Student: The target is an Lrp/AsnC family transcriptional regulator from Paracoccaceae, perhaps only one domain of it, and the binder is a nanobody. Here are the starting sequences, numbered straight along each chain.
Target: MNCVFVQIRCKPGTAYRVADDITLREIHSELYSTSGDYDLLLKLYIPATEDVGKFINDNIMDIDGIERTLTTLTFKAF
Starting nanobody: QVQLVESGGGLVQAGGSLRLSCAASGRTSSLALMGWFRQAQGKEREFVATINLSRGKTYYTNSVKGRFTISRDDATNTVYLQMNSLKPEDTAIYYCAAARGFHRKYLERPEFYEYWGQGTQVTVSS

Backbone model:
């Protein structure tokens, strides 16, 4: 399993609806609203056999209201 | 760093009931799923039921729907499997399993679960 974080910037006024849509997809371990340049922080565990870019594209990017994302791969949990 | 201990297995007649328990200890706050798999002799380990620990939603394999109920007690970090209307086909070693991740597509796959109990035997006689 690979732990991956995705920051999501949403169109104005859509962040909580986007969060609800993500929750209905049943794909994440944690999801938070955040301050700053991004609106949501998403924590995923992705099987090591999966392409991370394809996984995010297929599971997230078709949700209406998402303007951009920033994906952070992790290497080690301390 | 997470230990799972099953209890409650045994011998029961067909039509009977049994309740399995799985107590989790260690770093349990990192867990997103806890559930049950079973392995009959000569077969692969198969999914039975799992529960999302943050939202409480439950998932079952088709052959146990309506007969088995998974539940949890947050105060004791314990997950239960209530098994009613037992059939000889339910005879297996039942394993508790837990995962840090949650994904609807993978939650039925044994390789998605990182922590496993030792198993408890359930035998249903005709």
């Amino acid at each position: 399993m690979n732990c991956v974080f995705v920051q999501i910037r949403c169109k104005p006024g859509t962040a909580y609806r986007v969060a609800d849509d993500i929750t209905l997809r049943e794909i994440h371990s944690e999801l938070y609203s955040t301050s700053g340049d991004y609106d949501l922080l998403l924590k995923l565990y992705i099987p090591a056999t999966e392409d991370v870019g394809k996984f995010i594209n297929d599971n997230i990017m078709d949700i209406d209201g998402i303007e951009r994302t920033l994906t952070t791969l992790t290497f080690k949990a301390f | 760093q997470v230990q799972l201990v099953e209890s409650g297995g045994g011998l029961v007649q067909a039509g009977g009931s049994l309740r399995l328990s799985c107590a989790a200890s260690g770093r349990t706050s990192s867990l997103a799923l806890m559930g049950w798999f079973r392995q009959a002799q000569g077969k692969e380990r198969e999914f039975v039921a799992t529960i999302n620990l943050s939202r409480g939603k439950t998932y079952y394999t088709n052959s146990v729907k309506g007969r088995f109920t998974i539940s949890r007690d947050d105060a004791t970090n314990t997950v239960y499997l209530q098994m009613n209307s037992l059939k000889p086909e339910d005879t297996a070693i039942y394993y508790c399993a837990a995962a840090r991740g949650f994904h609807r597509k993978y939650l039925e796959r044994p390789e998605f679960y990182e922590y496993w109990g030792q198993g408890t035997q359930v035998t249903v006689s005709s």
How does the starting design sit?

Tutor: Mostly through CDR3, with help from CDR2. In CDR2, the binder's R55 lies against T23 on a target helix, K57 forms a salt bridge with E26 in a target loop, and Y59 hydrogen-bonds to that same E26. In CDR3, R100 rests on Y45, F102 covers E26 and H28, H103 reaches I27 and F55, and R104 meets E26. Y106 contacts P47 and E50, while F112 sits on M1. The backbones of F102 and R104 also pair with those of H28 and E26. All of this, structures and outcomes alike, comes from computer models; no effect described here has been checked in the laboratory.

Student: Start with G101L. G101 is in CDR3, lightly touching the target's S29 and Y45. What does leucine do there?

Tutor: The calculation strongly disfavors it, so the working design stays as it is. Glycine has no side chain and makes only that light contact. The model cannot place the leucine dependably, perhaps because there is little room for added bulk.

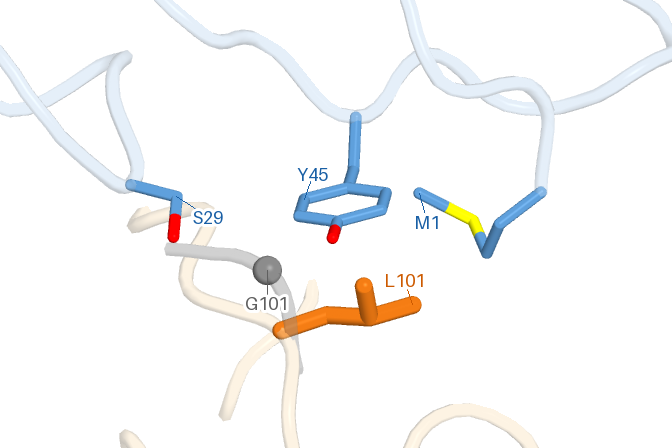
Close-up of G101L near the target's M1, S29 and Y45, with the old side chain in gray, the new one in orange and the target's residues in blue. In every panel, a dashed line is a polar contact in that particular model; the description keeps to bonds found in a majority of the models.

Student: Next door, R100 lies on the target's Y45. What about R100W?

Tutor: The model sees practically no difference, and the substitution is not carried forward. Tryptophan rests on Y45 just as arginine did. A flat aromatic ring can probably replace arginine's long, charged chain against a tyrosine, without adding anything.

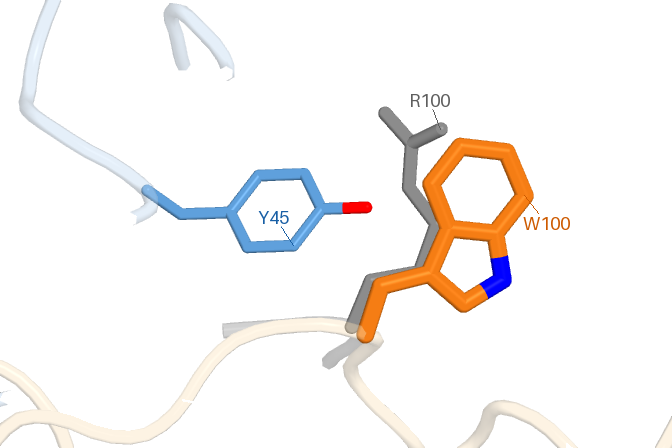
Close-up of R100W beside the target's Y45.

Student: At the far end of CDR3, F112 covers the target's M1. Suppose it becomes glycine, F112G?

Tutor: That design is less likely to bind, by the model, and is set aside. Phenylalanine gives M1 a greasy surface to rest on. Glycine has no side chain to offer, and the contact is no longer reliably modelled, so lost hydrophobic cover is a reasonable explanation.

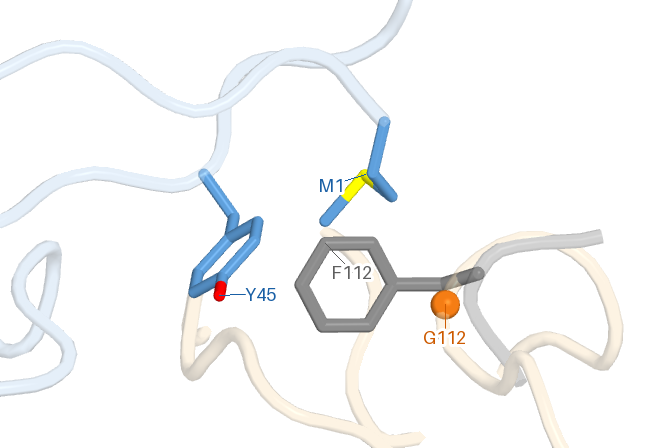
Close-up of F112G near the target's M1 and Y45.

Student: Now a pair, Y59R+H103R. Y59 hydrogen-bonds to the target's E26 from CDR2, and H103 sits against I27 and F55 from CDR3.

Tutor: The modelled interaction gets much weaker, and the working design is unchanged. Neither arginine has a trustworthy position, so both sets of contacts are in doubt. A charge facing I27 and F55, both hydrophobic, seems a poor match, but the substitutions came together and the blame can't be divided.

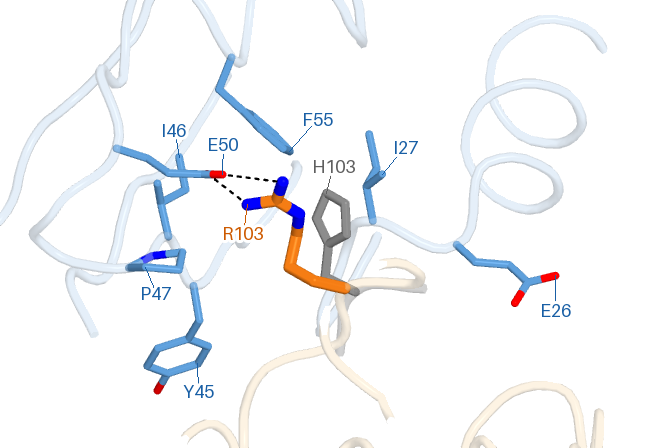
Close-up of H103R, from the paired design, among target residues including E26, I27, P47, E50 and F55.

Student: What about F102M? F102 covers the target's E26 and H28, and its backbone pairs with that of H28.

Tutor: This one is favored by the calculation, and M102 enters the working design. Methionine keeps the contact with E26 and the backbone pairing, but its side chain no longer covers H28. The contacts alone don't show why that is an improvement; a slimmer, more flexible hydrophobic chain may simply fit better.

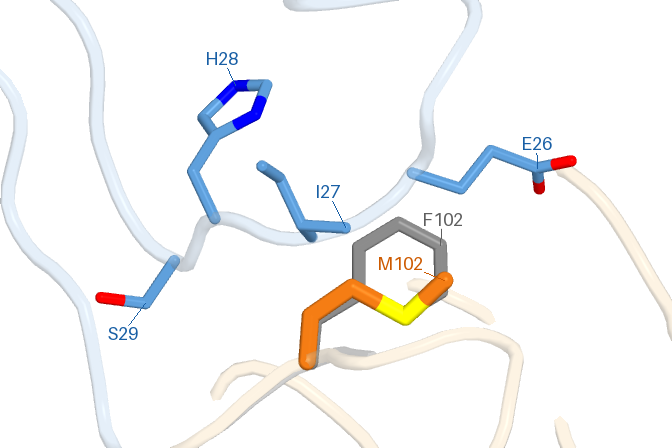
Close-up of F102M near the target's E26, I27, H28 and S29.

Student: Back to F112, with a milder change: F112L, which stays hydrophobic.

Tutor: It is disfavored by the calculation, and F112 stays. Leucine still touches M1, so contact by itself isn't enough. Since glycine was disfavored too, the larger aromatic ring appears to matter here.

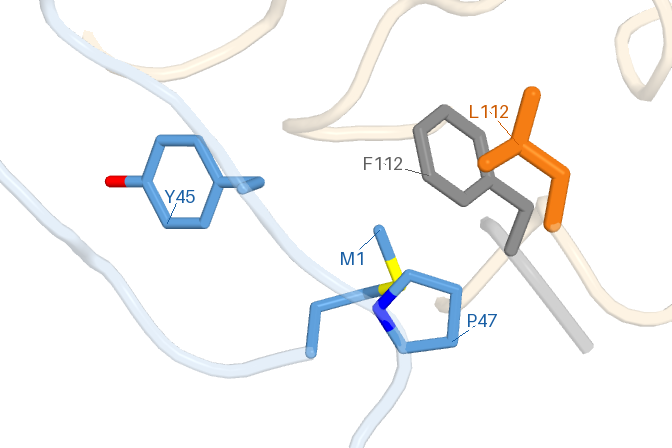
Close-up of F112L near the target's M1, Y45 and P47.

Student: And R100V, a small branched side chain over the target's Y45?

Tutor: By the model, valine makes binding less likely, so R100 remains. V100 still lies on Y45 and even gains a hydrogen bond from its backbone to S29. Meanwhile, M102 loses its backbone pairing with H28. That loss may offset the gain, though the contacts don't settle it.

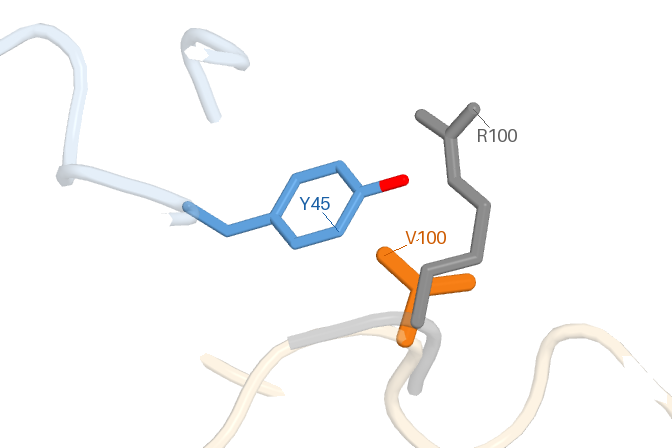
Close-up of R100V beside the target's Y45.

Student: E114, near the end of CDR3, just brushes the target's M1. How does E114F do?

Tutor: Much worse: the calculation strongly disfavors it, and E114 is kept. Phenylalanine trades a small acid for a large greasy ring, and the model finds no dependable place for it. The loss of the negative charge may contribute.

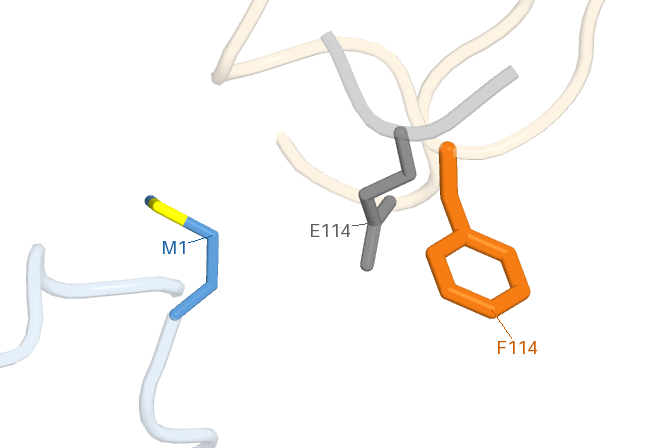
Close-up of E114F near the target's M1.

Student: Another pair: Y59R+R100K. So arginine again in CDR2, and lysine over the target's Y45.

Tutor: The modelled interaction weakens greatly, and neither substitution is kept. Both new side chains are poorly placed, leaving the contacts with E26 and Y45 uncertain. Lysine preserves the positive charge at 100, so a lost charge there can't be the reason. The pair doesn't show which substitution does the harm.

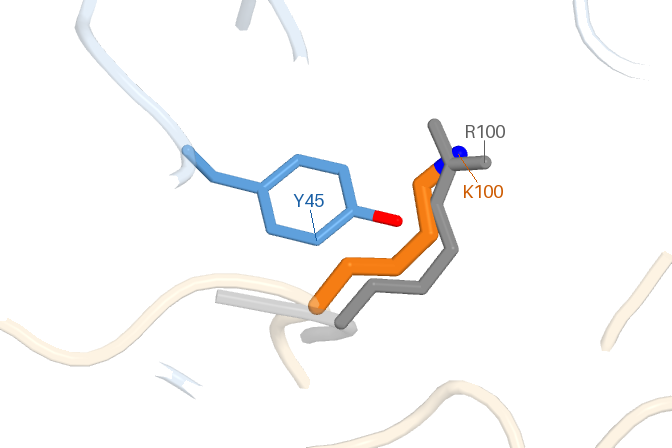
Close-up of R100K, from the paired design, beside the target's Y45.

Student: Now that methionine is at 102, what about M102N?

Tutor: Asparagine is disfavored by the calculation, and M102 stays. The backbone pairing with the target's H28 survives, but the side chain no longer rests on E26. A short polar group probably covers this spot less well than a longer hydrophobic one.

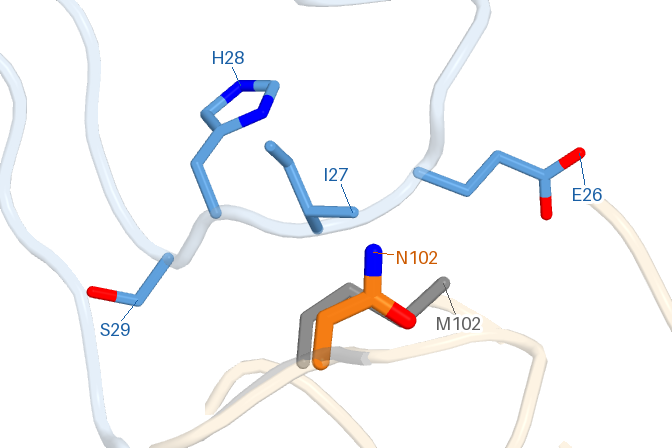
Close-up of M102N near the target's E26, I27, H28 and S29.

Student: Next, A32S+Y106L. A32 is in CDR1, grazing the target's S29; Y106 contacts P47 and hydrogen-bonds to E50.

Tutor: Together they are more likely to bind, by the model, and both join the working design. S32 still only grazes S29. L106 keeps P47 but gives up E50, and M102's backbone pairing with H28 also drops out. So the design improves despite fewer listed contacts. Leucine against proline is a good hydrophobic match, but the pair can't be credited to either substitution alone.

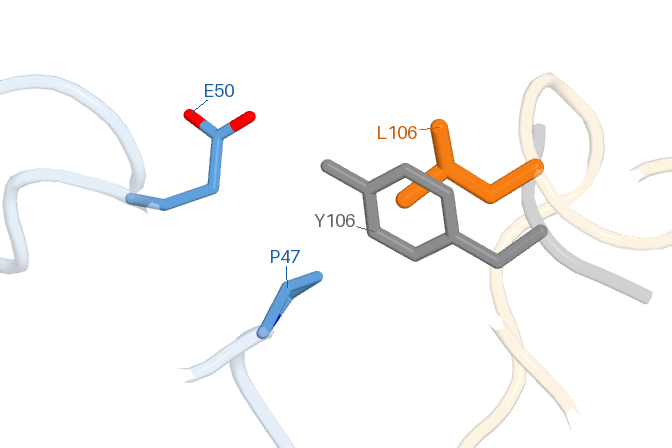
Close-up of Y106L, from the paired design, near the target's P47 and E50.

Student: Position 100 again: R100A, which removes most of the side chain over the target's Y45.

Tutor: The prediction is about level, so R100 stays. Even alanine touches Y45, while F112 loses a contact with P47. Arginine's length and charge therefore seem to contribute little here.

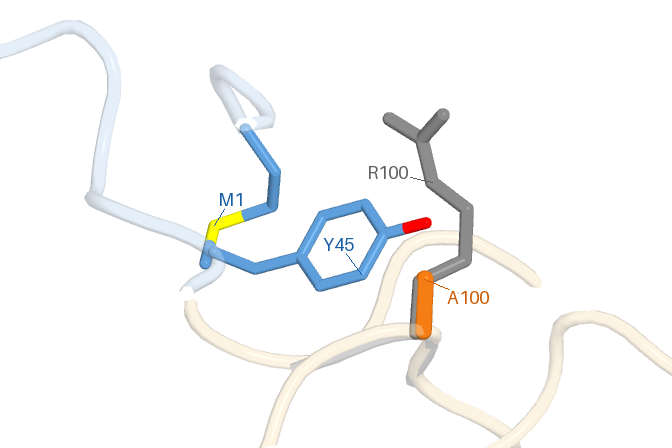
Close-up of R100A near the target's M1 and Y45.

Student: Then R100L, hydrophobic like valine but longer?

Tutor: Here the modelled interaction gets stronger, and L100 enters the working design. Leucine rests on Y45, and F112 again loses P47, just as with alanine. Greasy contact with the tyrosine ring may help, but valine was also hydrophobic and did worse, so shape probably matters too. The listed contacts don't separate them.

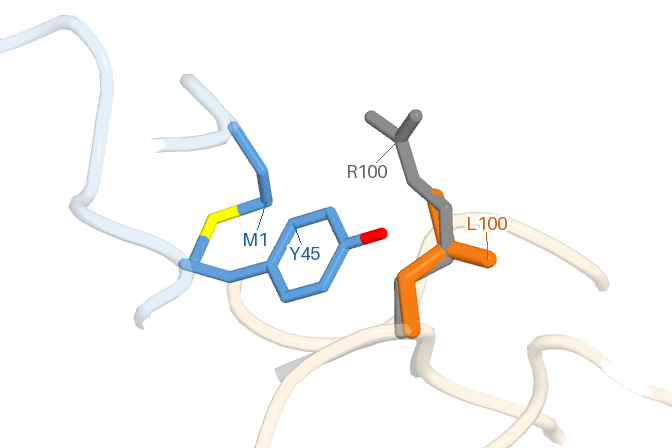
Close-up of R100L near the target's M1 and Y45.

Student: What about Y59R+F112Y? That puts arginine near the target's E26 and adds a hydroxyl to the ring over M1.

Tutor: It is strongly disfavored by the calculation, and the working design holds. This time R59 does form a salt bridge with E26, and Y112 still covers M1. R55 even regains T23, but R104 no longer rests on E26. An attractive charge pair evidently isn't enough to rescue the design. Which substitution costs more is unknown.

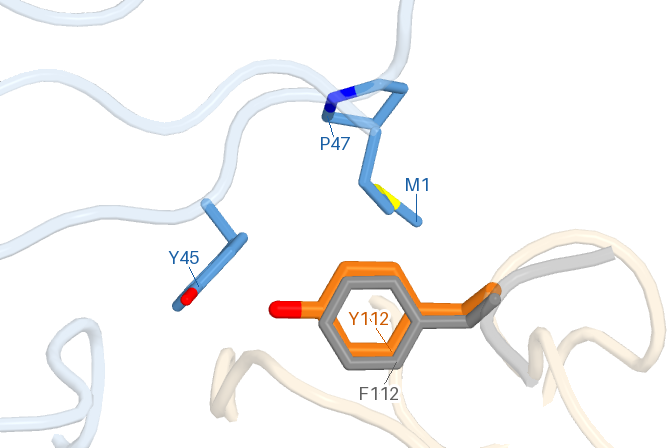
Close-up of F112Y, from the paired design, near the target's M1, Y45 and P47.

Student: R109 is in CDR3 but has no steady contact with the target. Does R109L matter?

Tutor: It does: the model rates the design less likely to bind, and R109 is retained. Leucine has no steady target contact either, so the interface doesn't explain the result. An effect on the loop's own shape is possible, but that is a guess.

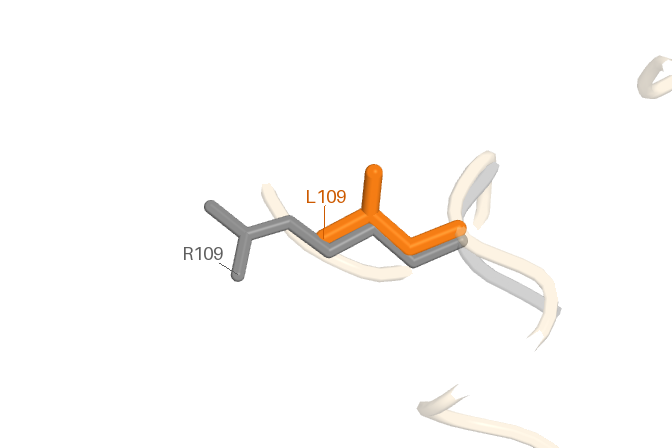
Close-up of R109L, with no target residue close enough to be drawn.

Student: E114 now rests more firmly on the target's M1. How about E114M?

Tutor: The modelled interaction gets weaker, and E114 stays. Methionine is similar in length but uncharged, and it loses steady contact with M1. That suggests the acid's charge or polarity is useful here.

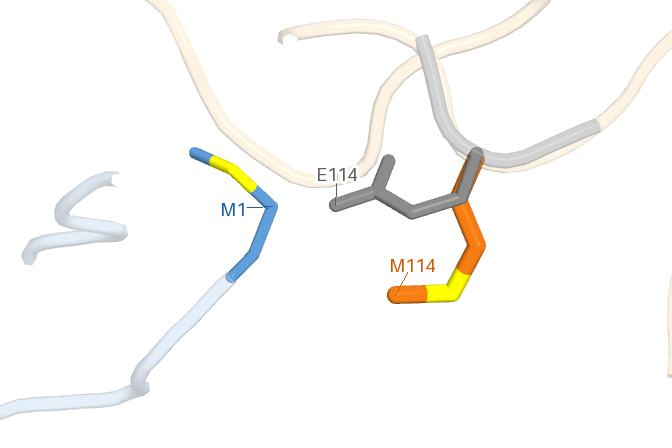
Close-up of E114M near the target's M1.

Student: And E114G, with no side chain at all?

Tutor: Also disfavored by the calculation; the glutamate remains. The contact with M1 disappears again. Phenylalanine, methionine and glycine differ widely in size, but all lack the acid, which fits the idea that the acid is what counts.

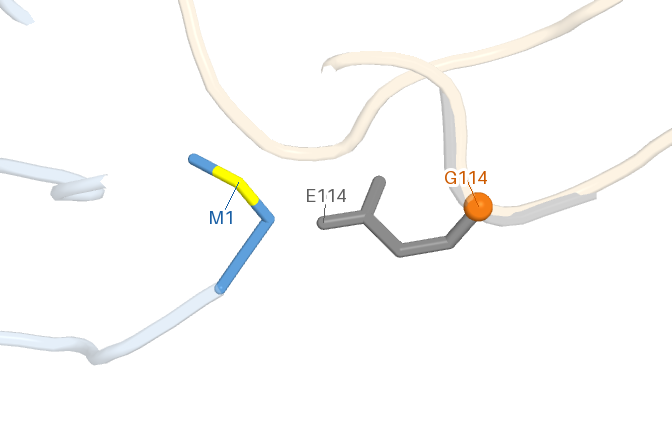
Close-up of E114G near the target's M1.

Student: Now Y59G+H103Y. H103 currently touches the target's I27 and F55 and hydrogen-bonds to N59.

Tutor: The calculation strongly disfavors the pair, so Y59 and H103 both stay. Glycine cannot supply the tyrosine side chain that met E26, and the new Y103 has no reliable placement. Losing the ring at 59 is a likely cost, but the share due to 103 is unclear.

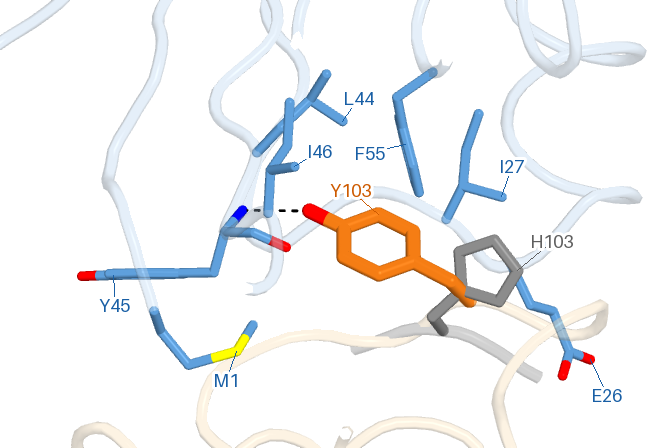
Close-up of H103Y, from the paired design, among target residues including E26, I27, Y45 and F55.

Student: Then L100W+H103W, two tryptophans in CDR3?

Tutor: Far less likely to bind, by the model, so neither is adopted. W100 still lies on the target's Y45, and W103 spreads over I27, P47, E50 and F55. But the hydrogen bond to N59 is gone, and E114 loses M1. More surface contact doesn't make up for this; the added bulk may disturb the loop, though the pair hides which tryptophan is responsible.

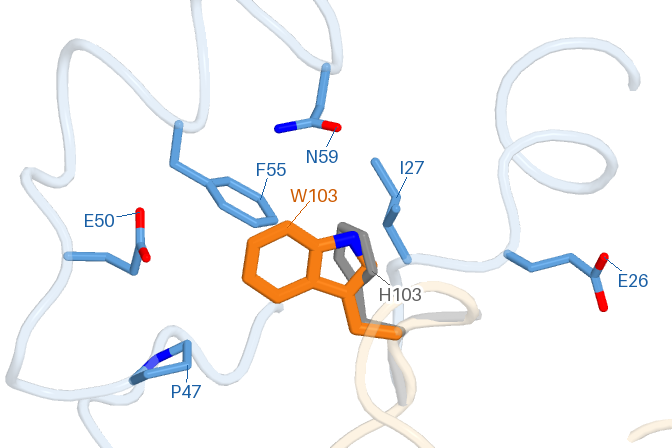
Close-up of H103W, from the paired design, near the target's E26, I27, P47, E50, F55 and N59.

Student: So which design stands at the end?

Tutor: The working design with A32S+R100L+F102M+Y106L. The model strongly favors it over the starting design, with moderate confidence in its interface.
Final nanobody: QVQLVESGGGLVQAGGSLRLSCAASGRTSSLSLMGWFRQAQGKEREFVATINLSRGKTYYTNSVKGRFTISRDDATNTVYLQMNSLKPEDTAIYYCAAALGMHRKLLERPEFYEYWGQGTQVTVSS

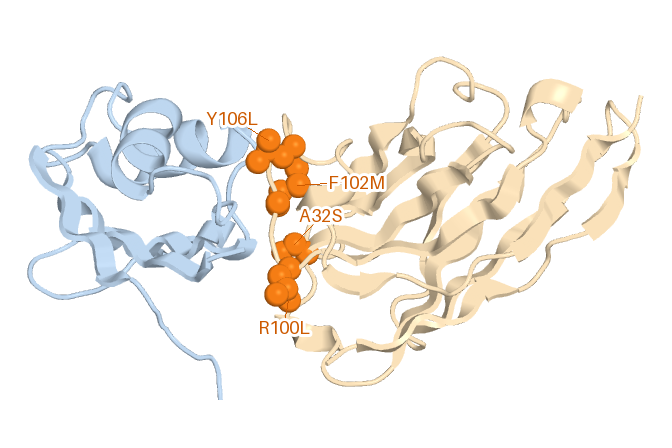
The whole final complex, with the target in pale blue, the binder in pale orange and the side chains that differ from the start as orange spheres.

Student: What does this target want from a binder, then?

Tutor: The predictions favor a CDR3 that is hydrophobic in chosen places, supported by polar contacts around the target's E26. At 100, over Y45, leucine is preferred; arginine, alanine and tryptophan come out similar to one another, and valine lower. At 102, a slim hydrophobic methionine beats both phenylalanine and asparagine. Leucine at 106 suits P47, though it was only tried alongside A32S.

At 112, keep phenylalanine over M1: glycine and leucine both fall short, and tyrosine was tested only in a pair. At 114, keep the acid. Around E26, K57 and R104 were never varied, but their contacts persist in the final model. Y59 looks important, since every design that replaced it fared far worse, though always with a second substitution. H103 calls for the same caution: arginine, tyrosine and tryptophan all appeared in poor pairs.

What to avoid is bulk at 101, the loss of R109 even though it doesn't touch the target, and the assumption that more contacts or an extra salt bridge must mean stronger predicted binding.